# A nanobody interface on Arabidopsis LURP-one-related 7

The target is Protein LURP-one-related 7 from Arabidopsis thaliana: MADSETPYHPDPEDLRRIPVDLFASKKLPGLSSGDLGFADSSEHLVFILRKSSSSLKSLLDSSGVPLFSISRLHNGVWELHKGDVEKRKDLVLTVKRTSKRFSKTESEVSFAGESSENLVIKGVPFQKSCTIYSQDSIVAQTSLMYKLRQIYVGRSKFRLTIFPGSIDHSLVVAMVAIFLQG

The starting binder is a nanobody (VHH): ELQLVESGGGLVQAGGSLTVSCAASGRTFEDYAMGWSRQAPGKERELVAGITEGGGTIYADTVKGRFTISRDNAKNTLYLQMNSLKPEDTAMYYCAADQWMGESGYQYFDYWGQGTQVTVSG

Computed backbone of the complex, before any changes:
């Protein structure tokens, strides 16, 4: 049962159009020490985020193949490029903070392609709180998993829900990773 | 391995101000999200303020508007400026560091200092 909250009985094909959850954690089967993993509900790794420095990270697939490099410029703008940190290819997007109020941060995502609409990210980075908007629609949203301290012995940090849409999940993960750092 | 040493605690009158500092050594400070937690006698440790690698901040409701967390990456130092101090702010204040993308909200940090005592007298 992919969606336990709805009372309607959808056509089985409609179940393929439900949100996807990824669970971020530093402790997952197959994850190297120091990495942050994003896993499905069965704890199978989907993406790996690997840190080279405070300003340079790699997003990898489950097999450890580099997908993107994430870099922070001196002006505070973040860049996402295809490929590994040493073999960076085309610029894919930039993220720039556009507002910071007492407890809230907003950032704008600008894609390198001319046909893409900018996205907006809103949240509280320290609390792992982040929502990505395409205009008025939610693309993805994080949530904390903690209800009681003793229930979270597995050390999962947060849940990332990606809503059905056209944006590649790896790009969503990269955008979340950038926003939560800052 | 990251080592954290707090300083600057002391006795201060209610309504006064105090800055506590945390010196980090052993590893690159800028790679960590940082926080200040406090523990009063007989109470659980609570997160007071946090700051991400990129400077995003959060504060407990009880200190919002009175306390300011900041970091100086060039000096590997974390600060907590405490203004308008109240007797209920009396506690041992702990500097804490989280490996990047670490846990928040439940005061789970990977590294902790030994603490510095802040006492606010009426």
């Amino acid at each position: 049962m992919a969606d336990s909250e709805t009372p309607y009985h959808p056509d089985p094909e409609d179940l393929r159009r439900i949100p996807v959850d990824l669970f971020a954690s530093k402790k997952l089967p197959g994850l190297s020490s120091g990495d942050l993993g994003f896993a499905d509900s069965s704890e199978h790794l989907v993406f790996i985020l690997r840190k080279s420095s405070s300003s340079l990270k790699s997003l990898l697939d489950s097999s450890g193949v580099p997908l993107f490099s994430i870099s922070r410029l001196h002006n505070g703008v973040w860049e996402l490029h295809k490929g590994d940190v040493e073999k960076r290819k085309d610029l894919v997007l930039t993220v720039k903070r556009t507002s910071k109020r007492f407890s809230k941060t907003e950032s704008e995502v600008s894609f390198a392609g001319e046909s893409s609409e900018n996205l907006v990210i809103k949240g509280v980075p320290f609390q792992k709180s982040c929502t990505i908007y395409s205009q008025d629609s939610i693309v993805a949203q994080t949530s904390l998993m903690y209800k009681l301290r003793q229930i979270y012995v597995g050390r999962s940090k947060f849940r990332l829900t990606i809503f059905p849409g056209s944006i590649d999940h790896s790009l969503v993960v990269a955008m979340v990773a950038i926003f939560l750092q800052g | 391995e990251l080592q954290l040493v707090e300083s600057g605690g002391g006795l201060v009158q209610a309504g006064g101000s105090l800055t506590v500092s945390c010196a980090a050594s052993g590893r690159t400070f800028e790679d960590y999200a940082m926080g200040w937690s406090r523990q009063a006698p007989g109470k659980e440790r609570e997160l007071v303020a946090g700051i991400t690698e990129g400077g995003g901040t959060i504060y407990a409701d009880t200190v919002k508007g009175r306390f300011t967390i900041s970091r100086d990456n060039a000096k590997n130092t974390l600060y907590l400026q405490m203004n308008s101090l109240k007797p209920e702010d009396t506690a041992m204040y702990y500097c804490a560091a989280d490996q990047w993308m670490g846990e928040s909200g439940y005061q789970y940090f990977d590294y902790w200092g030994q603490g510095t005592q802040v006492t606010v007298s009426g």

The site spans target strands bearing L36, K57, R97 and F158, a loop running from P125 to K128, and a helix carrying A177, L180 and Q181. The nanobody meets it with its binding loops, CDR1, CDR2 and CDR3. Residues are numbered sequentially along each chain, without an antibody numbering scheme.

Each design is compared with the parent sequence, the best variant up to that point. All structures and binding effects here come from computation, not measurement.

## CDR2 at the target's C-terminus

Problem: What does G54D, which puts an aspartate in CDR2, do to predicted binding?

Solution: It brings a large predicted loss and is not kept. The backbone of binder G54 hydrogen-bonds to target R97 and to the backbone of target Q181. With aspartate, the design cannot be placed reliably on the target, so its contacts are unknown. A plausible inference is that this close backbone approach leaves no room for a side chain.

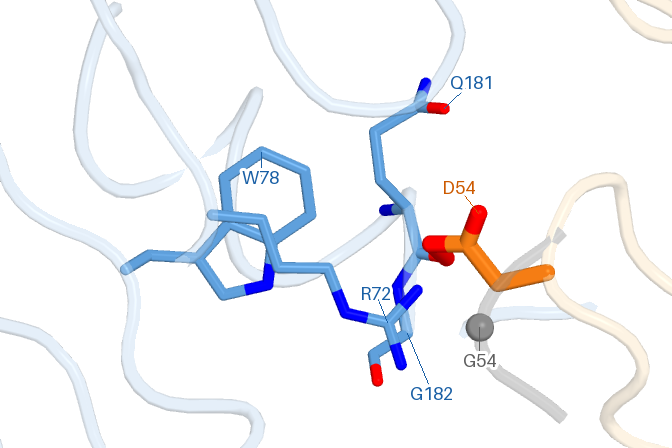
G54D is shown with the old residue in gray, the new side chain in orange, and target R72, W78, Q181 and G182 in blue. In every panel, a dashed line is a polar contact in that particular model; the text counts only contacts that most of the models share.

## CDR3 near target F126 and K128

Problem: How does the design fare when E103S replaces a CDR3 glutamate with serine?

Solution: The mutation is computed to be favorable and enters the parent sequence. Glutamate rests against target K157, whereas serine only grazes target K128 and S156. Elsewhere, binder E53 gains a salt bridge to target K57, while CDR1 loses some contact with target S54 and K51. Serine adds little directly, so the benefit may come from removing bulk or charge.

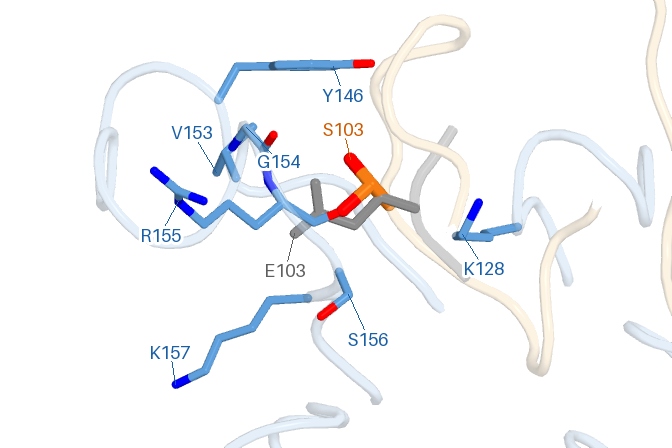
E103S is shown with target residues including K128, S156 and K157.

Problem: What follows from S104G, which removes the neighboring side chain in CDR3?

Solution: Predicted binding is about the same, and the parent sequence keeps S104. The serine has no lasting target contact in this parent. Glycine makes a backbone hydrogen bond with target F126, and binder E30 engages target S54 and R72, but these additions yield no clear advantage.

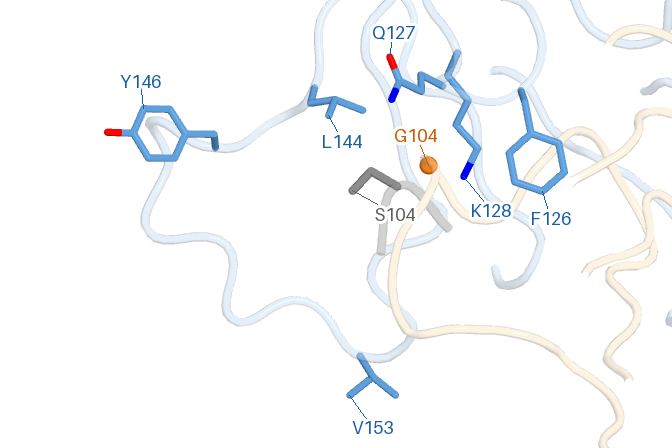
S104G is shown with target residues including F126, Q127 and K128.

Problem: How does a tryptophan in CDR3, introduced by S103W, affect the design?

Solution: It is predicted to impair binding, so serine stays. In place of serine's light touch, the indole presses against target A24, L36, F38, K128, F158 and L180. However, the nanobody shifts: binder T52 loses its packing against target P125 and F126, and binder E53 loses its salt bridge to target K57. Accommodating the ring seems to cost more in CDR2 than it returns locally.

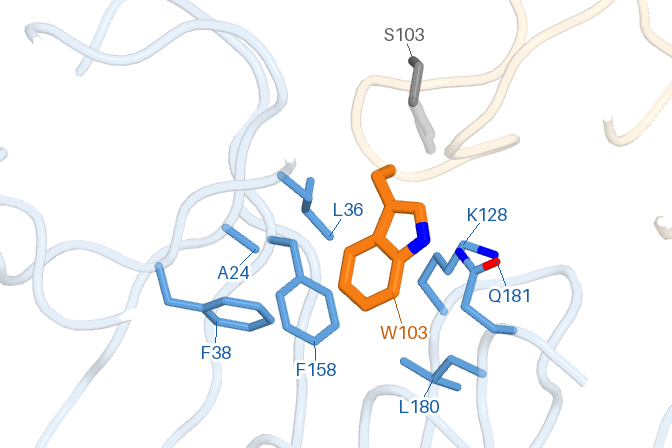
S103W is shown with target residues including L36, F38, F158 and L180.

## CDR2 against target F126 and Q127

Problem: What is the effect of I58F, an aliphatic-to-aromatic exchange in CDR2?

Solution: This is a predicted gain, and F58 is carried forward. Both side chains lie against target F126 and Q127, but a flat ring may fit the target's phenylalanine better than branched isoleucine does. Binder framework residue L47 now also touches target F126, while binder T52 and T57 hydrogen-bond to the backbones of target Q181 and F102, respectively.

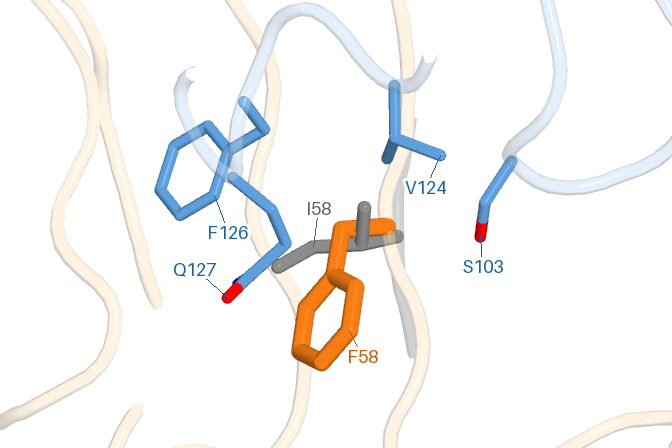
I58F is shown with target S103, V124, F126 and Q127.

## The hydrophobic patch and its polar surroundings

Problem: Does M101L, which swaps one nonpolar CDR3 side chain for another, change predicted binding?

Solution: It is computed to be neutral and is not adopted. Methionine contacts target L36, F158 and L180. Leucine keeps the latter two but trades target L36 for K128, suggesting that it rearranges the coverage of this patch without extending it.

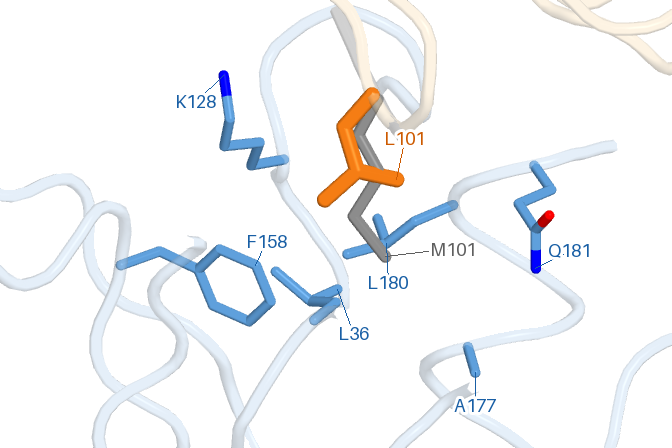
M101L is shown with target residues including L36, K128, F158 and L180.

Problem: What happens when E53I makes a charged CDR2 position hydrophobic?

Solution: The mutation is predicted to be harmless but no better, so E53 remains. Glutamate's salt bridge to target K57 disappears, while isoleucine keeps the backbone hydrogen bond with target Q181 and also leans against that residue. Either the new packing compensates or the salt bridge contributes little.

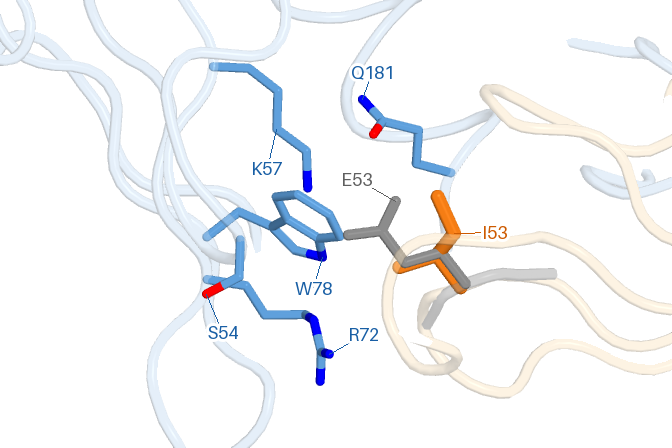
E53I is shown with target residues including K57, W78 and Q181.

Problem: How does E30S, a shorter and uncharged side chain in CDR1, compare with the parent sequence?

Solution: Predicted binding hardly moves, and the parent sequence is unchanged. Glutamate lies against target S54 and hydrogen-bonds to it, whereas serine scarcely reaches it. That polar contact appears dispensable, perhaps because water can serve the same role.

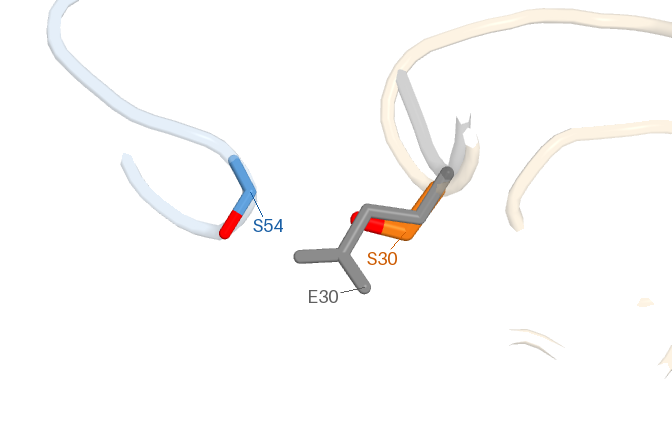
E30S is shown with target S54.

Problem: What does M101F, placing an aromatic ring in CDR3, do to the design?

Solution: It is predicted to strengthen binding and joins the parent sequence. Phenylalanine retains methionine's contacts with target L36, F158 and L180 and extends to target K128, A177 and Q181. The broad, rigid ring probably fills this largely nonpolar space between strands and helix more completely than methionine or leucine.

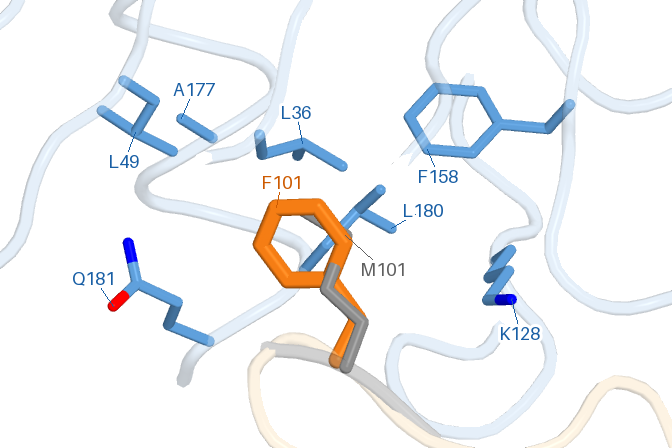
M101F is shown with target residues including L36, F158, A177 and L180.

Problem: What is the result of adding a hydroxyl to that ring with F101Y?

Solution: There is a slight predicted loss, so F101 stays. Tyrosine preserves most of the ring's contacts, but a hydrogen bond to the backbone of target A177 replaces packing against that residue. The bond may not quite repay the cost of taking a hydroxyl out of water and into nonpolar surroundings.

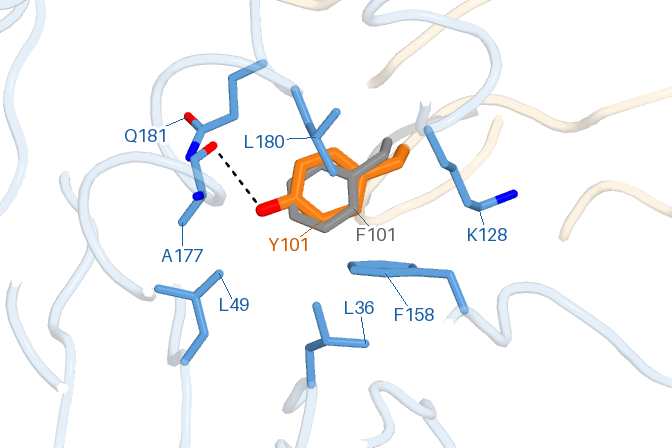
F101Y is shown with target residues including F158, A177, L180 and Q181.

## CDR2 among the target's basic residues

Problem: How does the design respond when G56S gives a CDR2 glycine a side chain?

Solution: The mutation is predicted to be helpful and is retained. Glycine only brushes target R97, K100 and G182. Serine hydrogen-bonds to target R97 and the backbone of target G182, and it nestles against target P125. There appears to be room here for a small polar group to reach partners that glycine leaves unused.

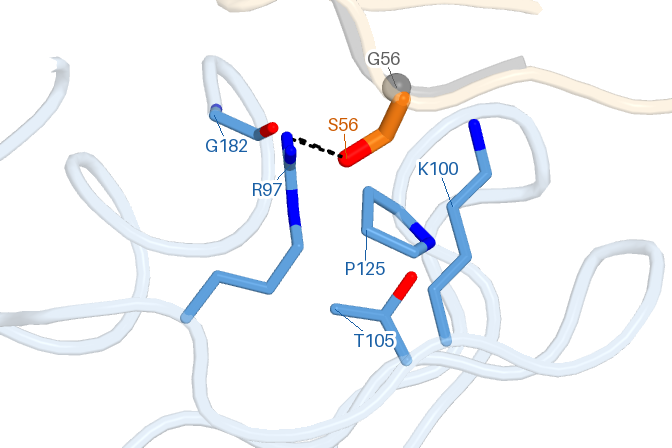
G56S is shown with target residues including R97, P125 and G182.

Problem: What does E53D do by shortening a CDR2 side chain while keeping its charge?

Solution: It is computed to be unfavorable, and glutamate is kept. Aspartate still pairs with target K57, adds a salt bridge to target R72 and touches target Q181. Yet the backbone hydrogen bond with Q181 is lost, and binder W100 loses contact with target D35, as does binder F101 with target L36 and F158.

Isoleucine, in an earlier parent, keeps that backbone bond and is tolerated without any charge. Together, the designs suggest that backbone placement matters more here than salt bridges.

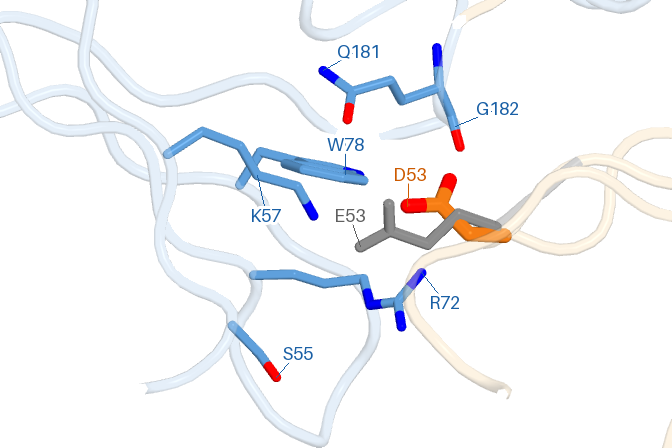
E53D is shown with target residues including K57, R72 and Q181.

## CDR3 along the target's P125–K128 loop

Problem: How does S103M, with its long and flexible side chain, fare in CDR3?

Solution: It is predicted to weaken binding and is set aside. In this parent, binder S103 makes a backbone hydrogen bond with target F126. Methionine keeps it and adds a bond from its own backbone to target Q127, but its side chain finds no steady partner, and binder F101 loses contact with target K128. Since glutamate, tryptophan and methionine all trail serine, small size is the likeliest preference here.

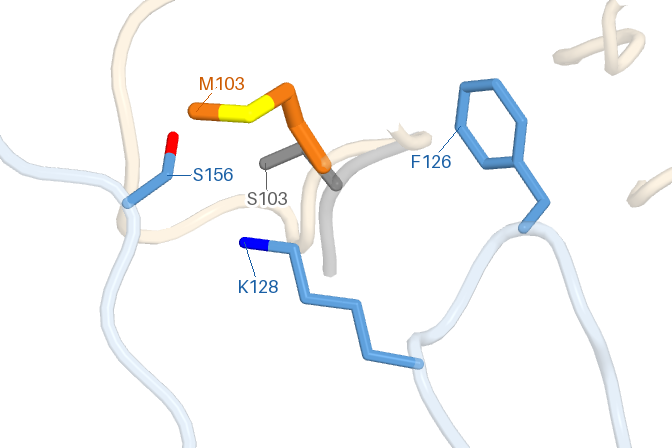
S103M is shown with target F126, K128 and S156.

Problem: What comes of adding a negative charge to CDR3 with S104D?

Solution: The predicted effect is negligible, and serine remains. In this parent, binder S104 touches target L144, whereas aspartate lies against target Q127 and hydrogen-bonds to it through the binder backbone. Binder E44 gains a salt bridge to target R149, while binder G54 loses its bond to target R97, so the changes may offset one another.

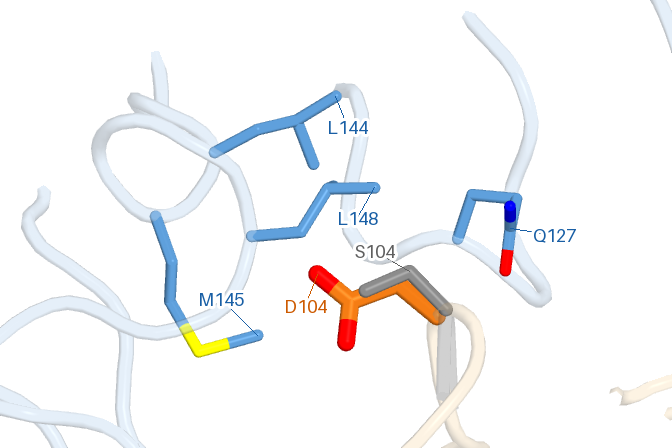
S104D is shown with target Q127, L144, M145 and L148.

## The whole interface

The best design carries G56S+I58F+M101F+E103S and shows a large predicted gain over the start, with a confidently modelled interface.

Its sequence is: ELQLVESGGGLVQAGGSLTVSCAASGRTFEDYAMGWSRQAPGKERELVAGITEGGSTFYADTVKGRFTISRDNAKNTLYLQMNSLKPEDTAMYYCAADQWFGSSGYQYFDYWGQGTQVTVSG

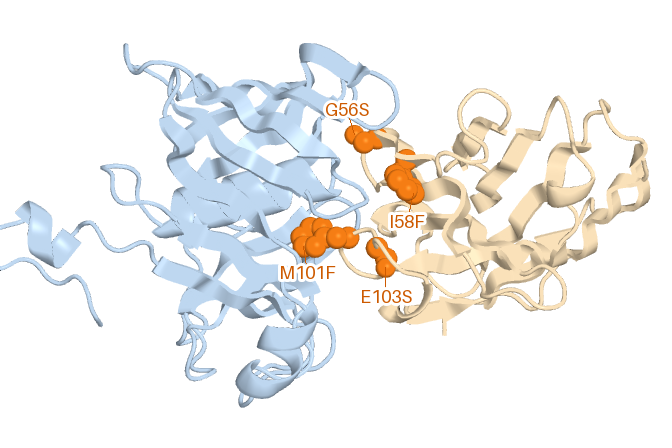
The final complex is shown with the target in pale blue, the binder in pale orange and the side chains that differ from the start as orange spheres.

The predictions favor a binder that covers the target's nonpolar surfaces with aromatic rings. Phenylalanine is preferred at binder position 101, against target L36, F158 and L180, and at position 58, against target F126 and Q127. Binder W100 lies across target L36, L49 and K51, and binder D98 and D110 pair with target K26, although no design tests these positions.

Around the rings, the predictions favor small residues that allow close hydrogen bonding: glycine at binder position 54 and serine at 56 and 103. Binder position 53 accepts glutamate or isoleucine, both of which preserve the backbone bond with target Q181, while binder positions 30 and 104 tolerate the substitutions tried.

The binder changes to avoid are aspartate at 54 above all, aspartate at 53, long or bulky side chains at 103 and, more mildly, tyrosine at 101. Extra local contacts tend not to improve predicted binding when they come at the expense of CDR2's seating or the packing of binder F101.